Nanobody substitutions at the interface with the RelE toxin

The target was RelE from Actinomycetes, the mRNA-degrading endonuclease that serves as the toxin of the RelBE toxin-antitoxin system. The site comprised a helical surface, mixing hydrophobic and polar side chains, and an adjoining strand.

Target sequence: MSYRVELAPRARREITRLPNRVVPAVVEFLDVIAENPFRVSKALHPPLDHLRSARRGAYRILFEVDDEEKVVVVARVDHRADVYRP

Starting nanobody (VHH, 117 residues): QVQLAESGGGLVQPGGSLRLSCSASGGIFKIYIMGWYRQAPGKQRELVASIGWGGGSDTNYADSVKGRFTISRDNVEKRVYLEMNNLKPEDTAVYYCNALGDWGLYWGQGTQVTVSS

Co-folded model of the target and the binder:
Amino acid sequence: MSYRVELAPRARREITRLPNRVVPAVVEFLDVIAENPFRVSKALHPPLDHLRSARRGAYRILFEVDDEEKVVVVARVDHRADVYRP
Amino acid sequence: QVQLAESGGGLVQPGGSLRLSCSASGGIFKIYIMGWYRQAPGKQRELVASIGWGGGSDTNYADSVKGRFTISRDNVEKRVYLEMNNLKPEDTAVYYCNALGDWGLYWGQGTQVTVSS
């Protein structure tokens, strides 16, 4: 079962600031999340437990799941690409 | 909403060429990146090529297709192309277009490319 992926305003800004060379890896991670968002993430602690966090290497993605509409709404995309810049 | 439509797949002999096209429609949005991915039976979907919406210098290719495939775009028509030359049987797969933009991540339904004698 695959979810659609939507981006909240903060996540849009964060993606546009990433180096282009890493954006394909973010796309692949979003696709993994969309396939089963609950398997690859953990809920945050209350009162933020409506948010889930997934990590993969240098990426952390925070999102909400609308299970009725089968949508993942990405709230944050955190990537440490500047740590790896020459 | 945003829709992606692929075309250009088909059956071709080894050494042959195909040109895939993908168009984005369904409203005004800002595209960050578009790409082509492929999935062969029993394998995971893999990146083939991607192109940023800032220009041609922002291309990325899988090692297996470098020198044979070229991704390009048409900003006015909101299209992306994949020119596939010197095709090999291992290029056989369903090819998916995708786009990441303001409203999210979108995939096309896929187009079959078969490379066989």

Residues are numbered sequentially along each chain, not by an antibody scheme. Initially, the binder's CDR1 lay against target I15, T16, V23 and P24, its CDR2 against N20, its CDR3 against V5, R12, I15 and V27, and its framework against E28 and D31. All structures and changes in binding described here were computed rather than measured.

Mutant 1. Carrying I33H+S50L+D58E, the binder was predicted to attach about as firmly as the starting design. In CDR1, H33 kept isoleucine's contact with target V23, lost P24 and hydrogen-bonded to N20. In CDR2, L50 packed against target V23 and P24, where serine had only grazed P24, and E58 added a backbone hydrogen bond to the existing N20 contact. These gains brought no net benefit, and the starting design remained the current lead.

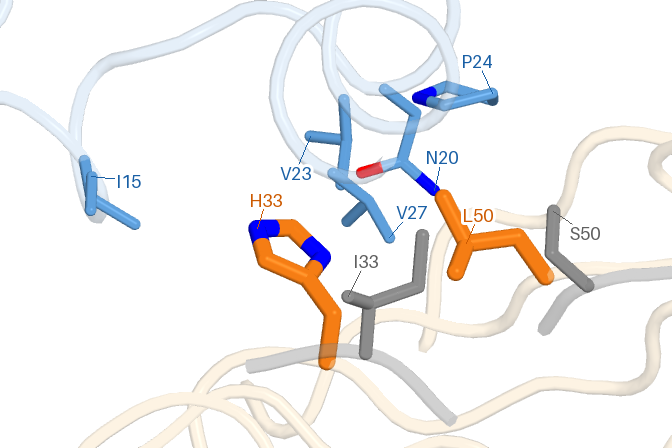
I33H and S50L near target N20, V23 and P24, with old side chains gray, new ones orange and target residues blue. In every panel, a dashed line is a polar contact in that particular model; the discussion ignores those that don't recur across predictions.

Mutant 2. With G52Y, the complex was predicted to form about as readily as with the current lead. The CDR2 glycine had made no lasting contact, whereas tyrosine lay against target N20 and hydrogen-bonded to it. A new polar contact may only repay the cost of displacing water. The substitution was not kept.

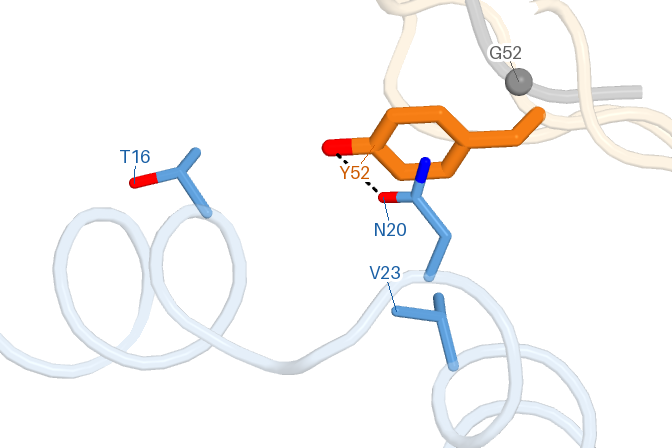
G52Y beside target T16, N20 and V23.

Mutant 3. In terms of predicted binding, Y32H+N98V was a large step backward from the current lead. Y32 in CDR1 had rested on target I15 and T16, and N98 in CDR3 had brushed target V27. The mutant could not be placed reliably, so its contacts were unknown. Either the smaller ring at 32 or the loss of a polar group at the base of CDR3 could have been responsible.

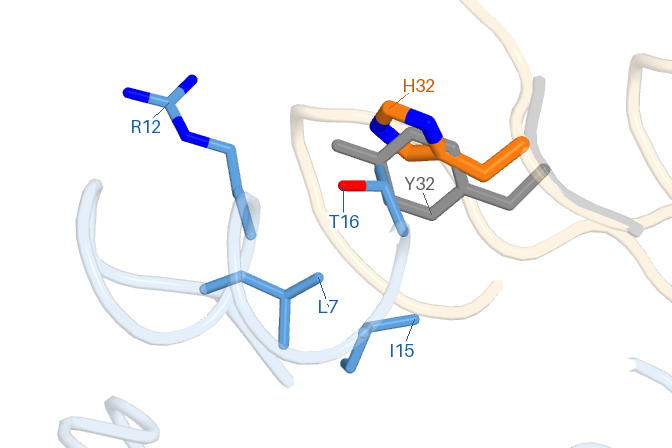
Y32H with target L7, R12, I15 and T16.

Mutant 4. Carrying Y32L+I33P+G101D, the binder was expected to attach far less firmly than the current lead. The original CDR1 pair had covered target I15, T16, V23 and P24, while G101 in CDR3 had just reached target L7. No dependable complex emerged. Introducing proline and removing glycine both restrict the backbone, so either loop may have been distorted.

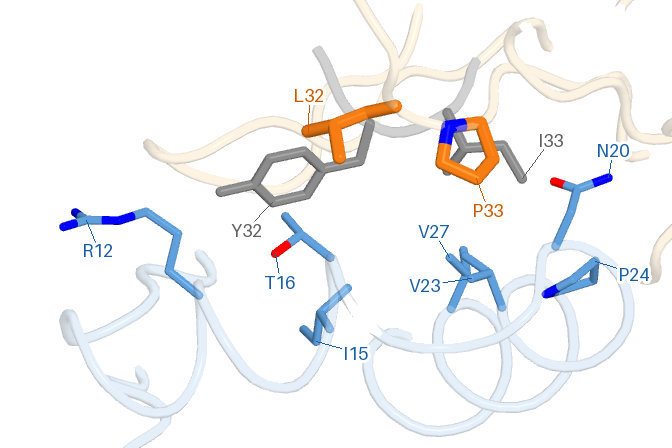
I33P and Y32L near target I15, T16, V23 and P24.

Mutant 5. When the binder underwent L105F, its complex was predicted to form far less readily. L105 in CDR3 had made a main-chain hydrogen bond with the backbone of target V5 and packed against V5 and V27. With phenylalanine, no binding position could be trusted. Because this lone substitution preserved hydrophobic character, shape was the likely problem: a rigid ring may not fit where leucine sat between strand and helix.

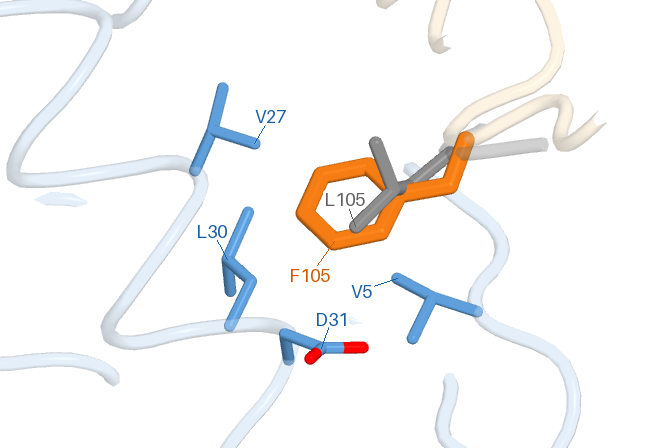
L105F among target V5, V27, L30 and D31.

Mutant 6. For modelled binding, D58Y+L100F+G104S was a major setback relative to the current lead. Binder D58 had contacted target N20, L100 had packed against target I15 and V27, and G104 had skimmed the target strand from V5 to L7. The mutant's placement was uncertain. Crowding of the helical surface by F100 was plausible but could not be separated from the other changes.

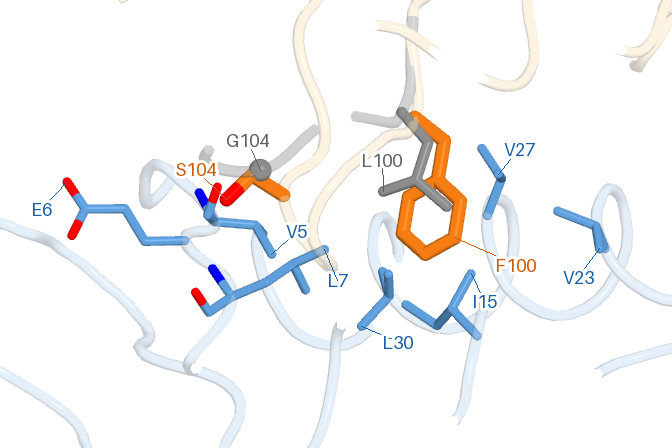
L100F and G104S, laid onto the earlier design's pose, near target V5, E6, L7, I15 and V27.

Mutant 7. Bearing Y32T+D58S+D102A, the binder was predicted to hold the target much less firmly. The replaced residues had supplied packing against target I15 and T16, contact with N20 and a backbone hydrogen bond to R12, respectively. No credible arrangement took their place. Shortening a side chain in every CDR may have removed too much surface, as well as a negative charge near target R12.

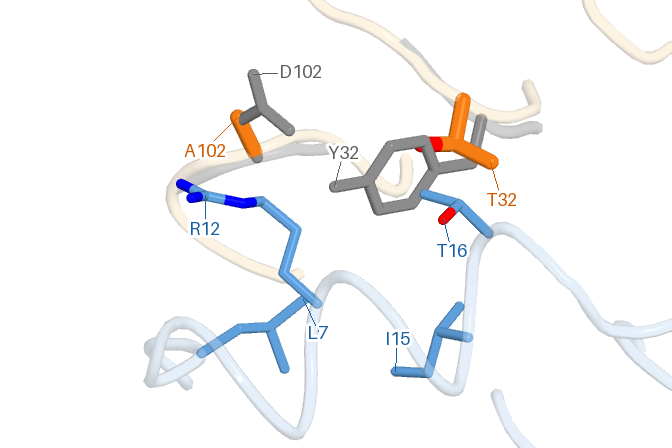
Y32T and D102A near target R12, I15 and T16.

Mutant 8. After L100N+G104S, the complex was expected to form much less readily, and its geometry was unresolved. Asparagine put a polar amide where leucine had met the hydrophobic target residues I15 and V27, a probable mismatch. However, serine again replaced the glycine beside the target strand, as in mutant 6, so neither substitution could be blamed alone.

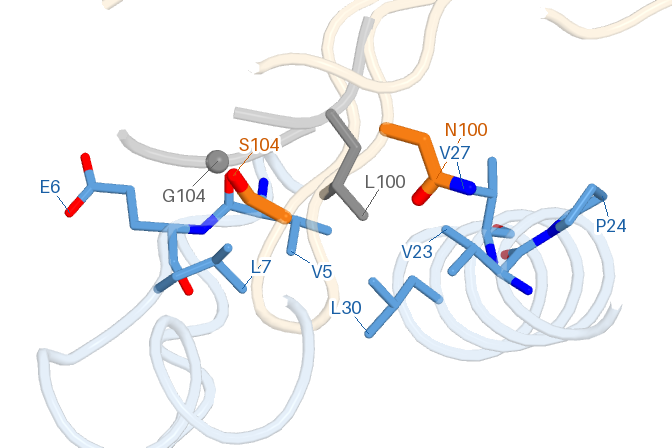
L100N and G104S, laid onto the earlier design's pose, near target V5, E6, L7, V23 and V27.

Mutant 9. In computed binding, Y32R+G101I+G104N fell far behind the current lead. It removed the ring lying on target I15 and T16 and enlarged both CDR3 glycines bordering the target strand, leaving no well-defined complex. Arginine might have been repelled by target R12, or the bulkier loop might have lost its shape.

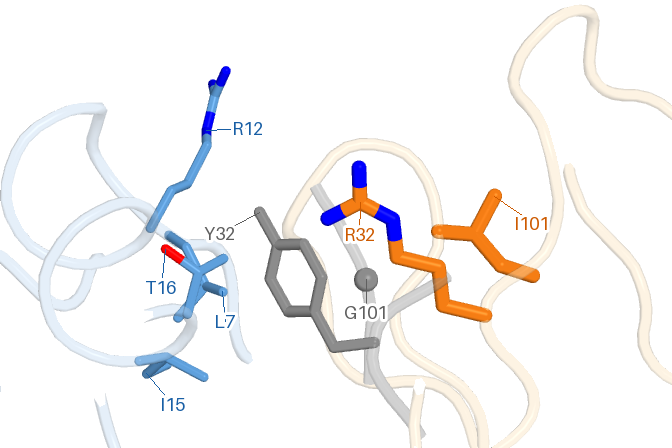
Y32R and G101I, laid onto the earlier design's pose, near target L7, R12, I15 and T16.

Mutant 10. Carrying G52Y+W53P+W103Y, the binder was predicted to attach more firmly, and it became the current lead. Unlike glycine, Y52 packed against target N20 and V23 and hydrogen-bonded to the side chain and backbone of N20. Position 53 made no stable contact before or after. Y103 formed a backbone-to-backbone hydrogen bond with target L7, where tryptophan had only skirted the strand.

Elsewhere, framework L47 gained packing against target P24 and a backbone hydrogen bond to E28, and binder N60 bonded to the backbone of target N20. Binder Y32 lost its contacts with target I15 and T16, and I33 its contact with target V23, suggesting that the nanobody had shifted. Since G52Y alone had been neutral, the gain probably required at least one of the tryptophan replacements.

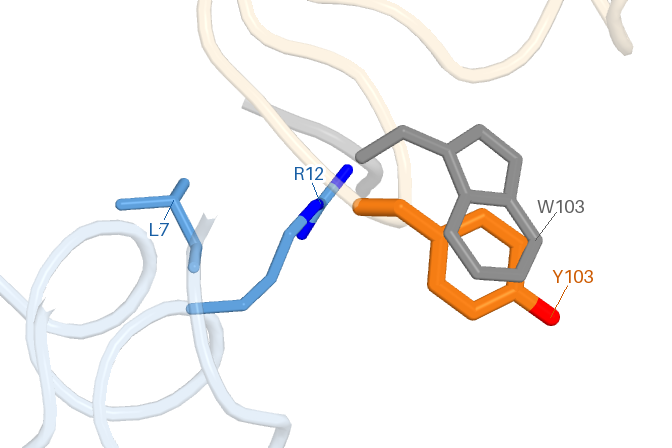
W103Y beside target L7 and R12.

Mutant 11. Once the binder underwent N98L+L100M+Y103L, its complex was predicted to form far less readily than that of the new lead. N98 and L100 had made only glancing contacts, while Y103 had paired with the backbone of target L7. The mutant had no reliable placement. Leucine could in principle make the same backbone bond, so an altered CDR3 conformation was one possible explanation.

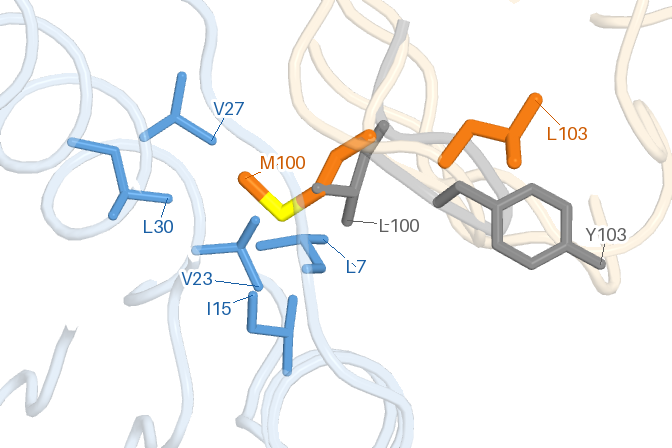
L100M and Y103L near target L7, I15, V23 and V27.

Mutant 12. In terms of expected binding, I33A+N98D+G101F was a long step back from the current lead. I33 had no persistent contact by this stage, N98 lay at the fringe of target V27, and the G101 backbone hydrogen-bonded to target R12. New contacts could not be assigned. Phenylalanine may have disrupted the loop at 101, although the other substitutions could also have weakened its support.

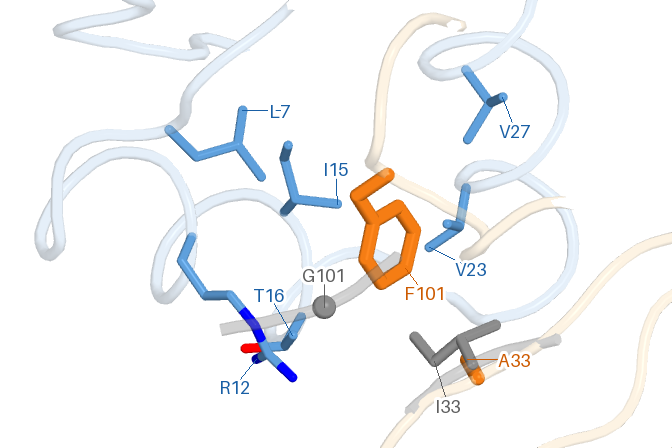
G101F and I33A, laid onto the earlier design's pose, near target L7, R12, I15 and V23.

Mutant 13. With S50R+Y52A, the binder was modelled as attaching far less firmly, in no dependable orientation. Alanine removed the ring and hydroxyl with which Y52 had engaged target N20 and V23. Arginine put a long, charged side chain where serine had scarcely met target P24. Lost contacts, crowding or both could have accounted for the decline.

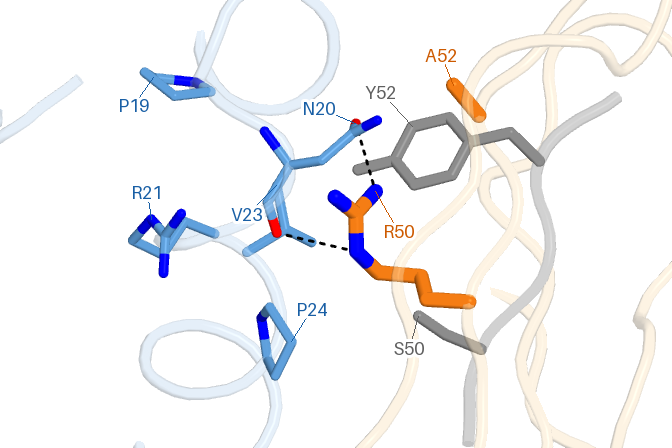
S50R and Y52A near target N20, R21, V23 and P24.

Mutant 14. After G104A, the complex was predicted to form more readily, and this mutant became the current lead. Glycine had only brushed target V5, E6 and L7, whereas alanine packed against E6. Binder R45 also gained packing against target D31, and L100 against target R12 and I15. The methyl group probably filled a small gap or steadied the stretch paired with the target strand. Serine and asparagine had appeared here only alongside other substitutions, so their own effects remained unknown.

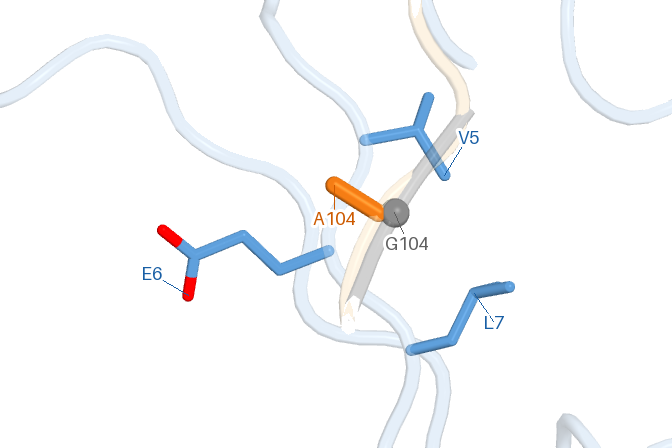
G104A alongside target V5, E6 and L7.

Mutant 15. For predicted binding, Y32E+N98Y was a severe loss relative to the current lead. Y32 no longer contacted the target consistently, N98 only grazed target V27, and the mutant could not be positioned with confidence. The contacts did not explain the result.

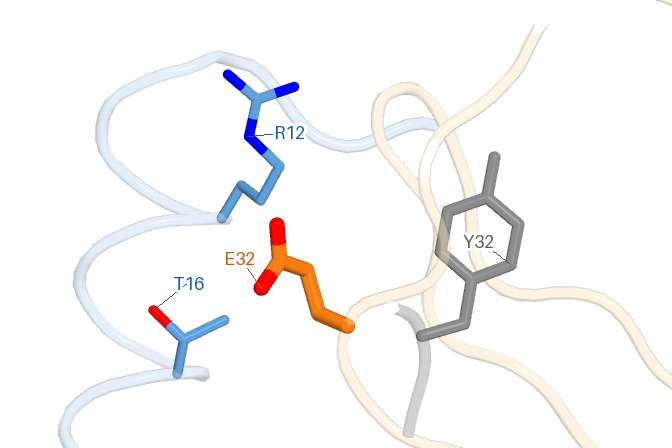
Y32E near target R12 and T16.

Mutant 16. Carrying G101Q, the binder was expected to attach much less firmly. The glycine backbone had hydrogen-bonded to target R12, and no trustworthy complex was obtained with glutamine. This single substitution suggested that the position lacked room for a larger residue or needed a backbone conformation favored by glycine. That reading also fitted the mutants containing aspartate, isoleucine or phenylalanine there.

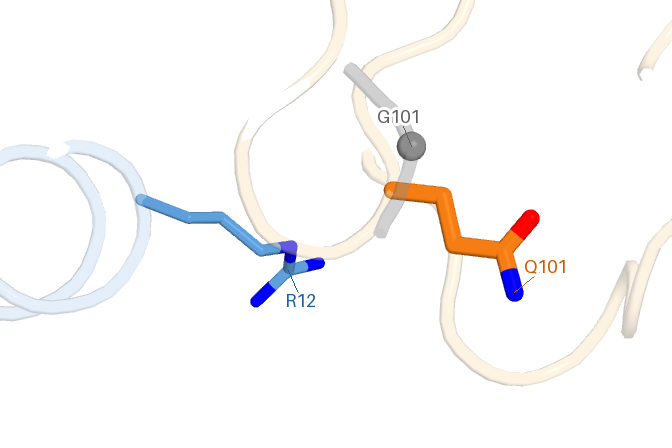
G101Q, laid onto the earlier design's pose, beside target R12.

Mutant 17. When the binder underwent I31E+L100E+D102W, its complex was predicted to form far less readily. The I31 backbone in CDR1 had bonded to target R12, L100 had packed against target R12 and I15, and D102 had lightly touched target L7 and R12. The new interface was undetermined. A carboxylate beside hydrophobic target I15 or a bulky indole in the loop could have been costly, but neither was tested alone.

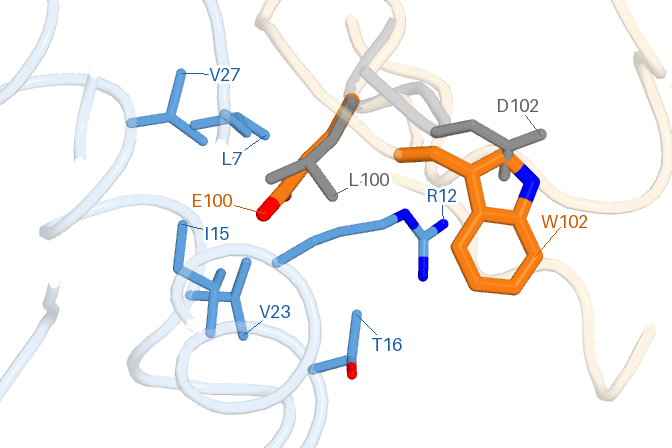
L100E and D102W, laid onto the earlier design's pose, near target L7, R12, I15 and V27.

Mutant 18. In terms of predicted binding, Y32L+D102P was an improvement over the current lead and was kept. Position 32 still made no regular contact, and proline, like aspartate, only grazed target L7 and R12. Binder Y103 gained packing against target R12, while L100 lost its packing against R12 and I15, and G101 its hydrogen bond to R12. This exchange did not clearly explain the gain. Proline may have stiffened CDR3 in a useful shape, but its effect was not separated from that of Y32L.

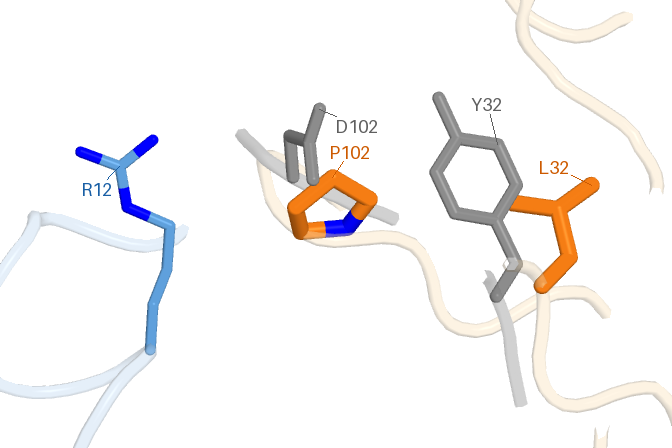
D102P and Y32L with target R12.

The best design overall was mutant 18, which carried Y32L+G52Y+W53P+D102P+W103Y+G104A. It was predicted to bind far better than the starting design, through a confidently modelled interface.

Final sequence: QVQLAESGGGLVQPGGSLRLSCSASGGIFKILIMGWYRQAPGKQRELVASIYPGGGSDTNYADSVKGRFTISRDNVEKRVYLEMNNLKPEDTAVYYCNALGPYALYWGQGTQVTVSS

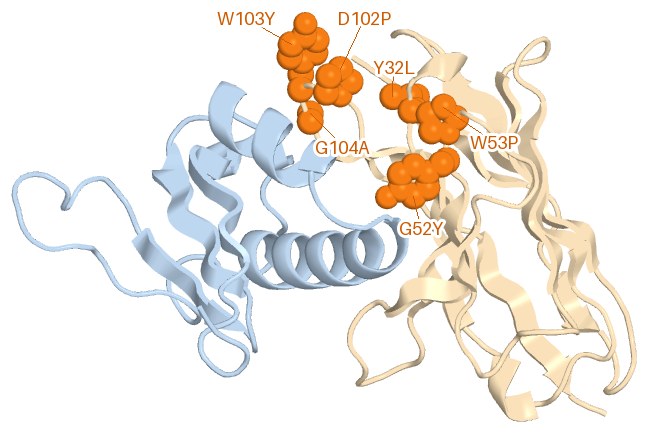
The whole final complex, with the target pale blue, the binder pale orange and side chains that differ from the start as orange spheres.

Against this target, the predictions favored a CDR3 running along the exposed strand, with the backbones of binder Y103 and L105 paired to target L7 and V5. The preferred side chains were tyrosine at 103 against target R12, a small alanine at 104 against target E6, and leucine at 105 against target V5 and V27. Target N20 was met by the aromatic Y52 and the polar D58 and N60 of the binder. The framework, which was not varied, supplied the remainder: Y37, L47 and W107 covered target P24, V27, E28 and D31, R45 formed a salt bridge with target D31, and Q44 hydrogen-bonded to target R56.

The predictions argued most directly against phenylalanine at binder position 105 and against enlarging G101. They also favored keeping N98 and L100, since every mutant altering either fared far worse, although always with other substitutions present. Added contacts near target N20 were not sufficient by themselves, and the favored designs combined them with close backbone pairing along the strand while retaining glycine at 101.